The surface this minibinder covers on guanylate kinase from the Bacteroidota/Chlorobiota group includes a glycine-rich loop, the helix that follows it, and neighbouring loops rich in charged and polar side chains. All structures and binding effects described here are computed, not measured.

Target sequence: MLFVICASSGAGKTTIIRELFKRFPAISFSVSATTRNKRPNETDGKDYHFISIEEFNAKKANNEFIETEEVHGNFYGTLKREVEPFLNSKDIMILDVDVKGALNIKDLYKEAVTVFIDVPYEVLVSRLKRRNTETEAEIEKRSSRIKMEAELKHRFDYIVDNSAGIDKAVSETEKIINKYIA

Starting binder sequence: MRGKKIADLTEDEIEEVLDAAFERYDLPDSFRRFLNRLLYGMYRDGGEFPDETVAEFEEYVAEYVRARQ

Predicted complex (target, then binder):
Amino acid sequence: MLFVICASSGAGKTTIIRELFKRFPAISFSVSATTRNKRPNETDGKDYHFISIEEFNAKKANNEFIETEEVHGNFYGTLKREVEPFLNSKDIMILDVDVKGALNIKDLYKEAVTVFIDVPYEVLVSRLKRRNTETEAEIEKRSSRIKMEAELKHRFDYIVDNSAGIDKAVSETEKIINKYIA
Amino acid sequence: MRGKKIADLTEDEIEEVLDAAFERYDLPDSFRRFLNRLLYGMYRDGGEFPDETVAEFEEYVAEYVRARQ
């Protein structure tokens, strides 16, 4: 099972993933390629595929990544070959991607299971305002993105409501996963 | 460092927090990868846990370990 979870920022996606790791001890999280340096306690091919920027760019040009991102000046990419074995497996792989990434994965792999974690727009905007770390212009840009992302939620296989408490949303997500691995 | 917010950590401090967890516990490879993405990705996600402290993160890892026993 390739399990693709998506949400707008602040919707509780990470909290749900944290709980899923506790409930499904055999959950897999893909080995990404990265351009950052390996730490002494990390193992190449287990924690990441540690590659050069030149190698990363070559793989990207060859369409070997499902998605790529930049975090703190380093590139990360999810390799197609790492996720493809899970498409028709009882083993679970979680992909944590943005809305457009999730829809692209579904176009590439019809067997992928896509889930949108849904919280009312007003709740998400209020969470942004409570931070007090951003300008009104930045809040407006993030709010507009949240609204646009929510317009795409009906293109997902499942919508999980996370407005009524985390335990309910985690239980619903668990039920969805169990449909495919039972 | 335990009272610091993860969002306020330097990259070197994030490495120290992860290394401490990986040395203290024998964690499955997939969970280690999730923790790496969680801490290095928090600044990108910006929104879910702006106030989460190092102590709260360490408690989550301890809870995971207890749940697997």
């Amino acid at each position: 099972m390739l399990f693709v979870i998506c949400a707008s920022s602040g919707a509780g996606k990470t909290t749900i993933i944290r709980e899923l790791f506790k409930r499904f001890p055999a959950i897999s999280f893909s080995v990404s390629a990265t351009t950052r340096n390996k730490r002494p306690n990390e193992t190449d091919g287990k924690d990441y595929h540690f590659i050069s920027i030149e190698e990363f760019n070559a793989k990207k040009a060859n369409n070997e990544f499902i998605e790529t991102e930049e975090v703190h000046g380093n590139f990360y990419g999810t390799l197609k070959r790492e996720v493809e074995p899970f498409l028709n497996s009882k083993d679970i792989m979680i992909l944590d991607v943005d809305v457009k990434g999730a829809l692209n994965i579904k176009d590439l792999y019809k067997e992928a299971v896509t889930v949108f974690i849904d919280v009312p727009y007003e709740v998400l905007v209020s969470r942004l305002k409570r931070r007090n770390t951003e300008t009104e212009a930045e809040i407006e840009k993030r709010s507009s993105r949240i609204k646009m992302e929510a317009e795409l939620k009906h293109r997902f296989d499942y919508i999980v409501d996370n407005s009524a408490g985390i335990d309910k949303a985690v239980s619903e997500t668990e039920k969805i996963i169990n449909k495919y691995i039972a | 460092m335990r009272g610091k917010k993860i969002a306020d950590l330097t990259e070197d401090e994030i490495e120290e927090v992860l290394d401490a967890a990986f040395e203290r516990y024998d964690l499955p490879d997939s969970f280690r990868r999730f923790l790496n993405r969680l801490l290095y990705g928090m600044y990108r996600d910006g929104g879910e846990f702006p106030d989460e402290t190092v102590a709260e993160f360490e408690e989550y890892v301890a809870e995971y370990v207890r749940a697997r026993q």

The binder has three helices. The first lies against target Arg39, the second runs across target Phe21, Phe29 and Asp47, and the third meets target Arg18 and Lys22. The loop between the second and third reaches target Gly12 to Thr15. Each candidate is compared with the parent sequence, the best design so far.

The first candidate has histidine in place of Arg32, valine in place of Phe34 and leucine in place of Gly41. Arg32 pairs with target Asp47, Phe34 lies against target Ile17, Arg18, Phe21 and Phe29, and Gly41 has no stable partner. The candidate scores far below the parent sequence. The model cannot place it reliably, plausibly because a salt bridge and a large hydrophobic anchor disappear together.

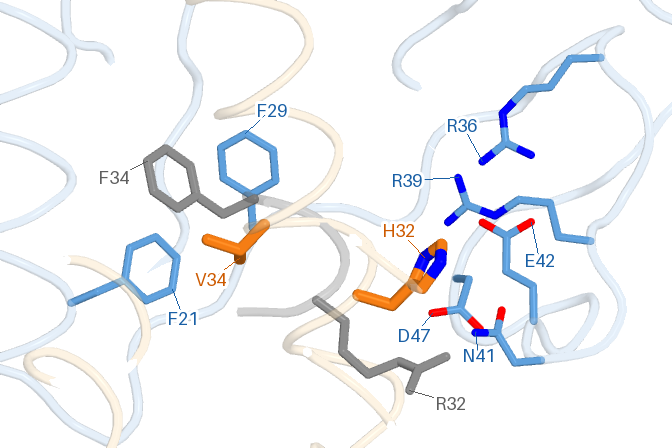
Binder Val34 and His32 overlaid on the parent pose near target Phe21, Phe29 and Asp47, with old side chains gray, new ones orange and target residues blue. Only one of the repeated predictions is pictured each time, with dashes for its possible hydrogen bonds; a bond that most other predictions lack is treated as absent in the text.

Next come aspartate in place of Arg32 and glutamate in place of both Arg33 and Arg44. Arg32 and Arg44 pair with target Asp47 and Glu69 respectively, while Arg33 hydrogen-bonds to the target backbone at Phe29, Ser30 and Lys46. By the model, binding is far less likely. No dependable complex emerges, probably because acids now face carboxylates and carbonyls suited to arginine.

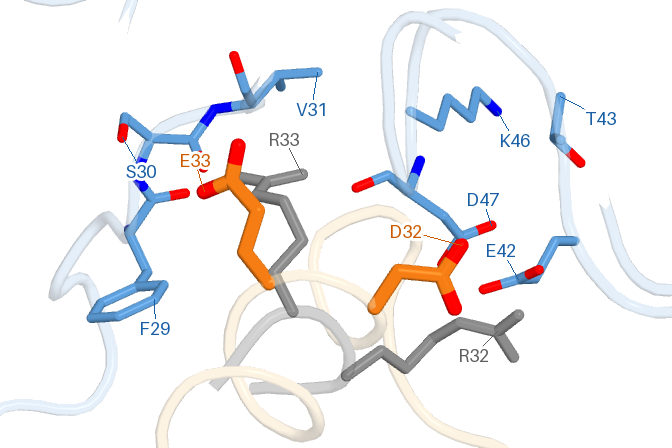
Binder Glu33 and Asp32 overlaid on the parent pose near target Phe29, Lys46 and Asp47.

Serine in place of Glu15 changes a first-helix residue that rests against target Arg39. The modelled interaction gets stronger, and Ser15 enters the parent sequence. Its hydroxyl hydrogen-bonds to that arginine, suggesting that a short polar group fits better than the long glutamate, which formed no salt bridge.

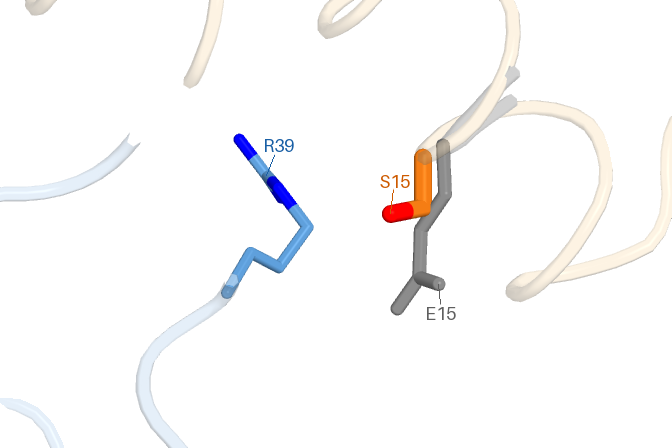
Serine in place of binder Glu15, beside target Arg39.

The next candidate combines isoleucine in place of Arg32, tyrosine in place of Phe49 and histidine in place of Tyr64. On the target, the arginine holds Asp47 and the Asn41 backbone, the phenylalanine touches Thr14, Thr15 and Arg18, and the tyrosine meets Phe21 and Lys22. It scores below the parent sequence. Tyr49 adds a hydrogen bond to target Thr15, but Ile32 only grazes target Asp47 and His64 loses target Lys22. The missing salt bridge is a likely contributor.

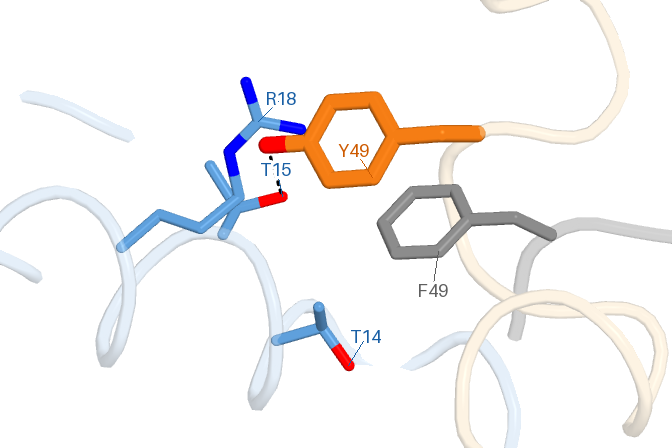
Tyrosine in place of binder Phe49, with target Thr14, Thr15 and Arg18.

Methionine in place of Glu52 alters a loop residue that forms a salt bridge with target Arg18. Predicted binding is essentially unchanged, and the parent sequence stays. The binder shifts, and both Met52 and its Leu38 lie against that arginine, so nonpolar contact may compensate for the lost charge pair.

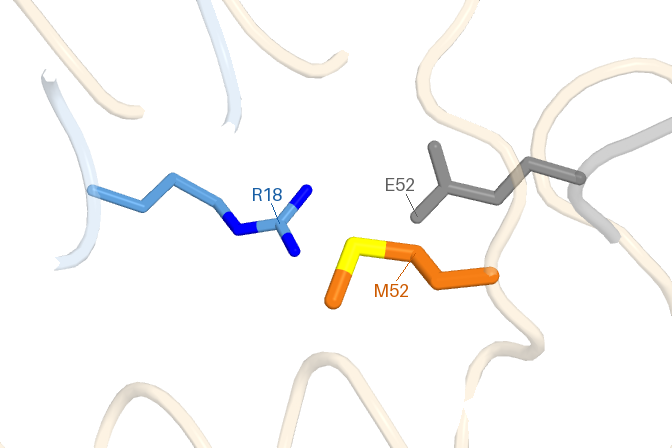
Methionine in place of binder Glu52, beside target Arg18.

The second helix now receives serine in place of Phe31, leucine in place of Asn36, methionine in place of Arg37 and aspartate in place of Tyr40. Their target partners include Phe21, Tyr48, Glu67 and Arg39, respectively. The modelled interaction gets much weaker. With no reliable placement, the cause is uncertain, though losing aromatic packing and polar bonds together could explain it.

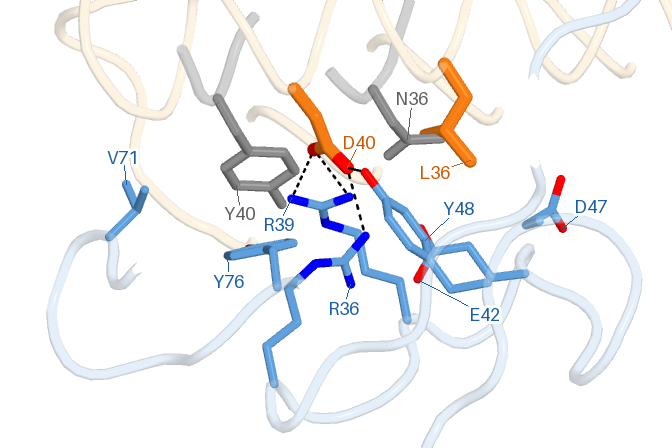
Binder substitutions Asp40 and Leu36, with target Arg39, Glu42 and Tyr48.

Another candidate carries isoleucine in place of Arg33, aspartate in place of Asn36 and threonine in place of Glu48. Arg33 bonds to the backbone of target Phe29 and Lys46, Asn36 touches target Tyr48, and Glu48 bonds to the backbone of target Gly12 to Thr14. This design is less likely to bind, by the model. Asp36 gains a salt bridge to target Arg36 but sits near the like charge of target Glu42. Ile33 and Thr48 lose the backbone hydrogen bonds, which probably outweighs that gain.

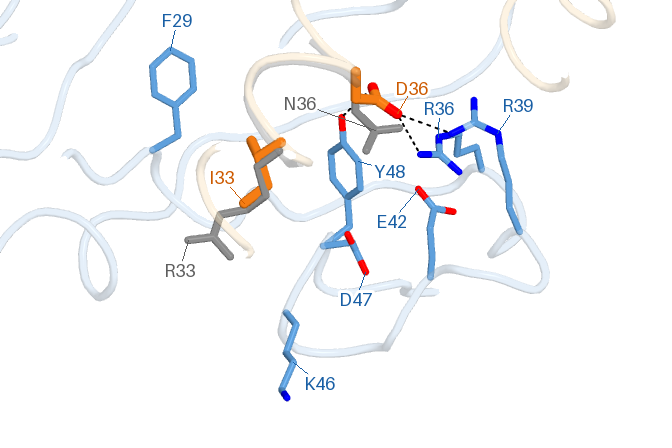
Binder substitutions Ile33 and Asp36, with target Phe29, Arg36, Glu42 and Tyr48.

Now consider arginine in place of Ala7, aspartate in place of both Glu48 and Phe49, and leucine in place of Ala67. Ala7 has no lasting contact, Glu48 holds the target's glycine-rich loop, Phe49 touches target Thr14, Thr15 and Arg18, and Ala67 meets target Lys22. The candidate scores above the parent sequence, and all four substitutions are kept.

Asp48 bonds to the target backbone from Gly12 through Thr15, and to both threonine side chains. Such loops normally cradle phosphate, so a well-placed carboxylate may be the benefit, although its effect is not isolated. Arg7 reaches target Thr133, Leu67 stays on target Lys22, and Asp49 has no regular partner.

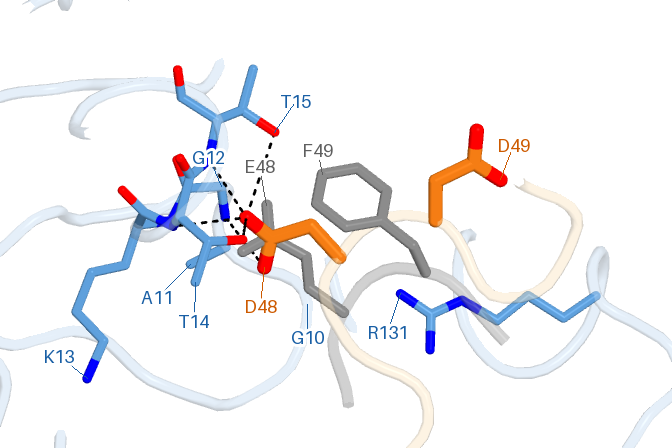
Aspartates in place of binder Glu48 and Phe49, with target Gly10 to Thr15 and Arg131.

The following candidate has leucine in place of Asp19, methionine in place of Leu38 and phenylalanine in place of Arg44. Asp19 brushes target Asn41, Leu38 contacts target Thr14 and Arg18, and Arg44 pairs with target Glu69. By the model it is more likely to bind, and it becomes the parent sequence. Met38 keeps the same partners, Phe44 meets target His72, and Leu19 settles against target Asn41, as do binder Ser15 and Leu18. Closer seating of the first helix may contribute.

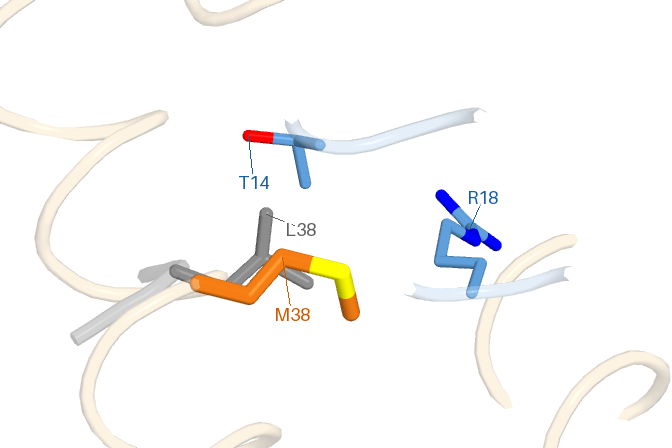
Methionine in place of binder Leu38, with target Thr14 and Arg18.

Lysine in place of Glu56 reverses a third-helix charge that only just reaches target Arg18. The candidate scores about level with the parent sequence and is not kept. Lys56 makes no persistent contact, so this position probably lies too far out to matter.

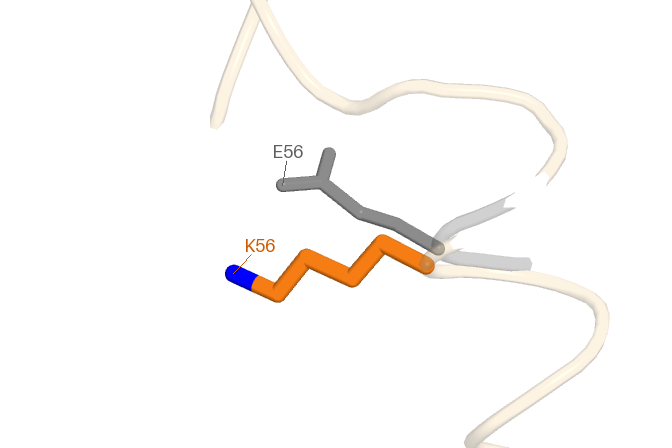
Lysine in place of binder Glu56, with no target residue near enough to draw.

Next are leucine in place of Phe31, histidine in place of Tyr40 and tyrosine in place of Arg68. Phe31 touches target Phe21, Tyr40 rests on target Arg39, and Arg68 bonds to the backbone of target Phe21 and Lys22. The modelled interaction hardly changes, and the parent sequence stands. Leu31 and His40 retain their partners, while Tyr68 keeps the bond to target Lys22 and lies against Pro25. Preserved packing may explain the tolerance.

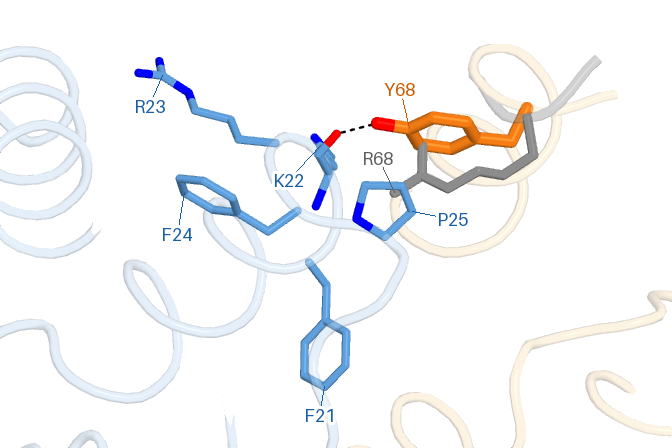
Tyrosine in place of binder Arg68, with target Phe21 to Pro25.

A further candidate has phenylalanine in place of Leu18, tyrosine in place of Glu52 and histidine in place of Glu63. Leu18 touches target Asn41, and the glutamates pair with target Arg18 and Lys22 respectively. It scores far below the parent sequence. Phe18 and His63 maintain contact, but Tyr52 scarcely reaches the target and both salt bridges vanish. Since methionine is tolerated at 52, losing that bridge alone is an unlikely explanation; the second bridge or the added bulk may matter.

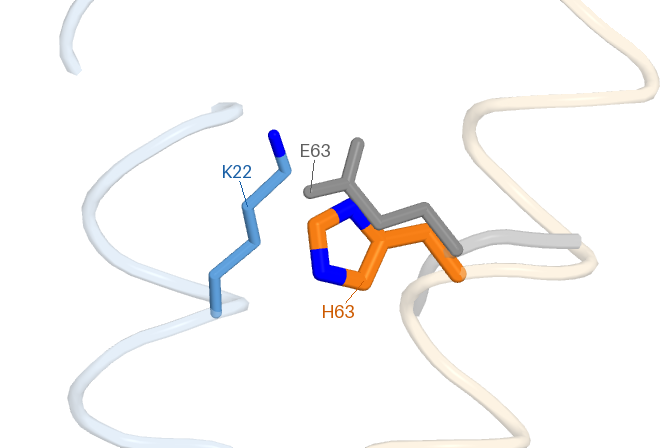
Histidine in place of binder Glu63, beside target Lys22.

Aspartate in place of Ser15 comes with alanine in place of Glu23, isoleucine in place of Met42 and leucine in place of Arg68. Ser15 now bonds to target Asn41 and Arg68 to the target helix backbone, while the other two make little or no contact. The model finds binding about equally likely, so nothing is carried forward. Asp15 still bonds to target Asn41, and Leu68 touches target Pro25. A new bond from binder Tyr64 to that proline's backbone may offset those lost with the arginine.

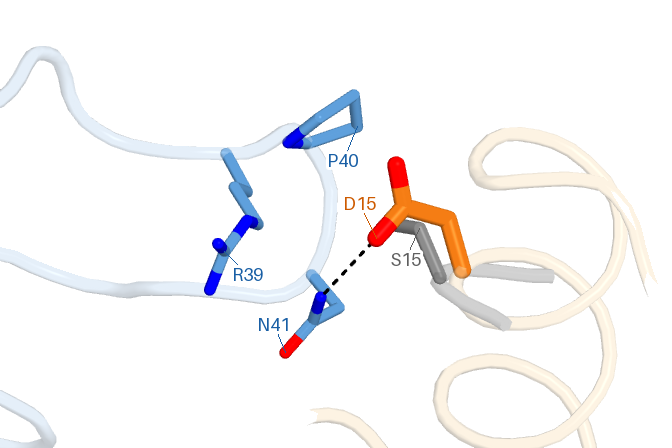
Aspartate in place of binder Ser15, with target Arg39, Pro40 and Asn41.

Another combination puts leucine in place of Glu11, asparagine in place of Ser15, methionine in place of Leu19 and tryptophan in place of Tyr64. Glu11 pairs with target Arg39, Ser15 and Leu19 meet target Asn41, and Tyr64 touches target Phe21. The modelled interaction holds steady, and the parent sequence is retained. Asn15 and Met19 keep their partner, while Trp64 spreads across target Phe21, Lys22 and Pro25, perhaps balancing the lost salt bridge.

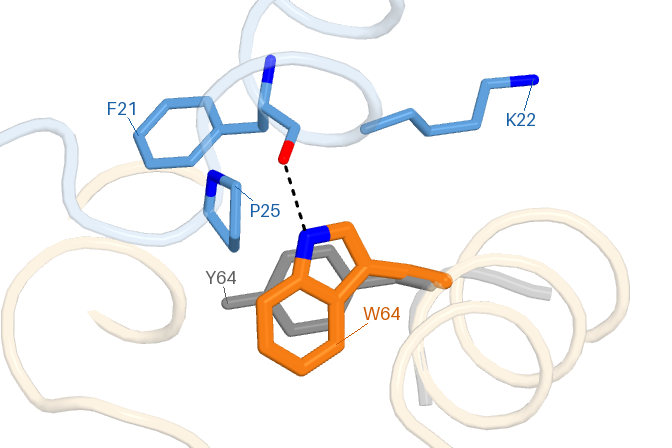
Tryptophan in place of binder Tyr64, with target Phe21, Lys22 and Pro25.

Lysine in place of Glu52 changes the loop residue paired with target Arg18. The modelled interaction gets weaker. Two positive charges now sit close together, and binder Asp48 loses a hydrogen bond to target Thr15. Given the neutral result with methionine, repulsion is a likelier cause than the missing salt bridge.

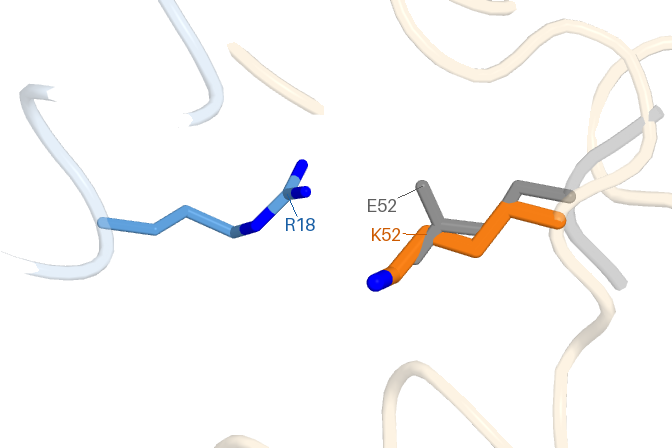
Lysine in place of binder Glu52, beside target Arg18.

The next candidate has leucine in place of Met38, histidine in place of Tyr60 and arginine in place of Glu63. Met38 contacts target Thr14 and Arg18, Tyr60 spans target Arg18 and Lys22, and Glu63 pairs with that lysine. Binding becomes less likely, by the model. Leu38 loses target Arg18, His60 loses target Lys22, and Arg63 brings a positive charge near the lysine. Reduced packing and repulsion may both contribute.

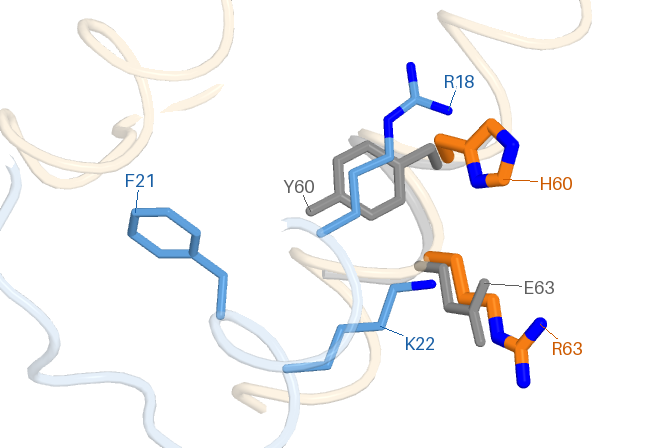
Binder substitutions His60 and Arg63, with target Arg18, Phe21 and Lys22.

The best design carries Arg7, Ser15, Leu19, Met38, Phe44, Asp48, Asp49 and Leu67. It scores far above the starting binder, and its interface is predicted with confidence.

Final binder sequence: MRGKKIRDLTEDEISEVLLAAFERYDLPDSFRRFLNRMLYGMYFDGGDDPDETVAEFEEYVAEYVRLRQ

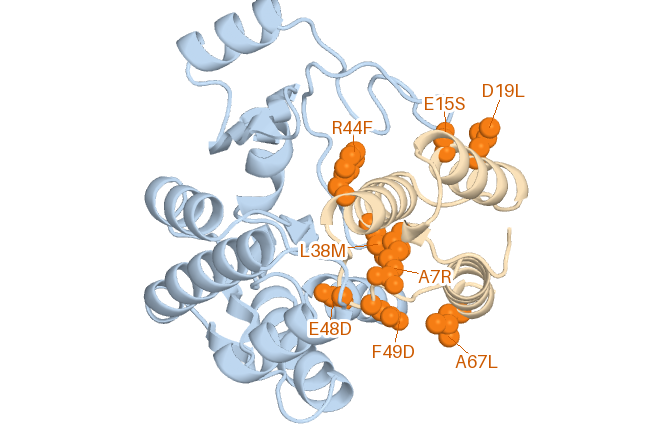
The final complex, with the target pale blue, the binder pale orange and side chains that differ from the start as orange spheres.

The predictions favor a binder anchored by its second helix: Arg32 pairing with target Asp47, Arg33 and Arg37 bonding to target backbone, and hydrophobic residues at 31, 34 and 38 covering the target helix from Thr14 to Phe21. They also favor a carboxylate at binder position 48 for the glycine-rich loop, a short polar residue at 15 near target Asn41, and Tyr60 and Glu63 against target Arg18 and Lys22. Most of these preferences are inferred from grouped substitutions.

Binder positions 56 and 68 appear tolerant, and 52 accepts glutamate or methionine. The changes to avoid, by the model, are removing the arginines at 32 and 33, replacing the phenylalanines at 31 and 34 with much smaller residues, and placing positive charge at 52 or 63, beside target Arg18 and Lys22.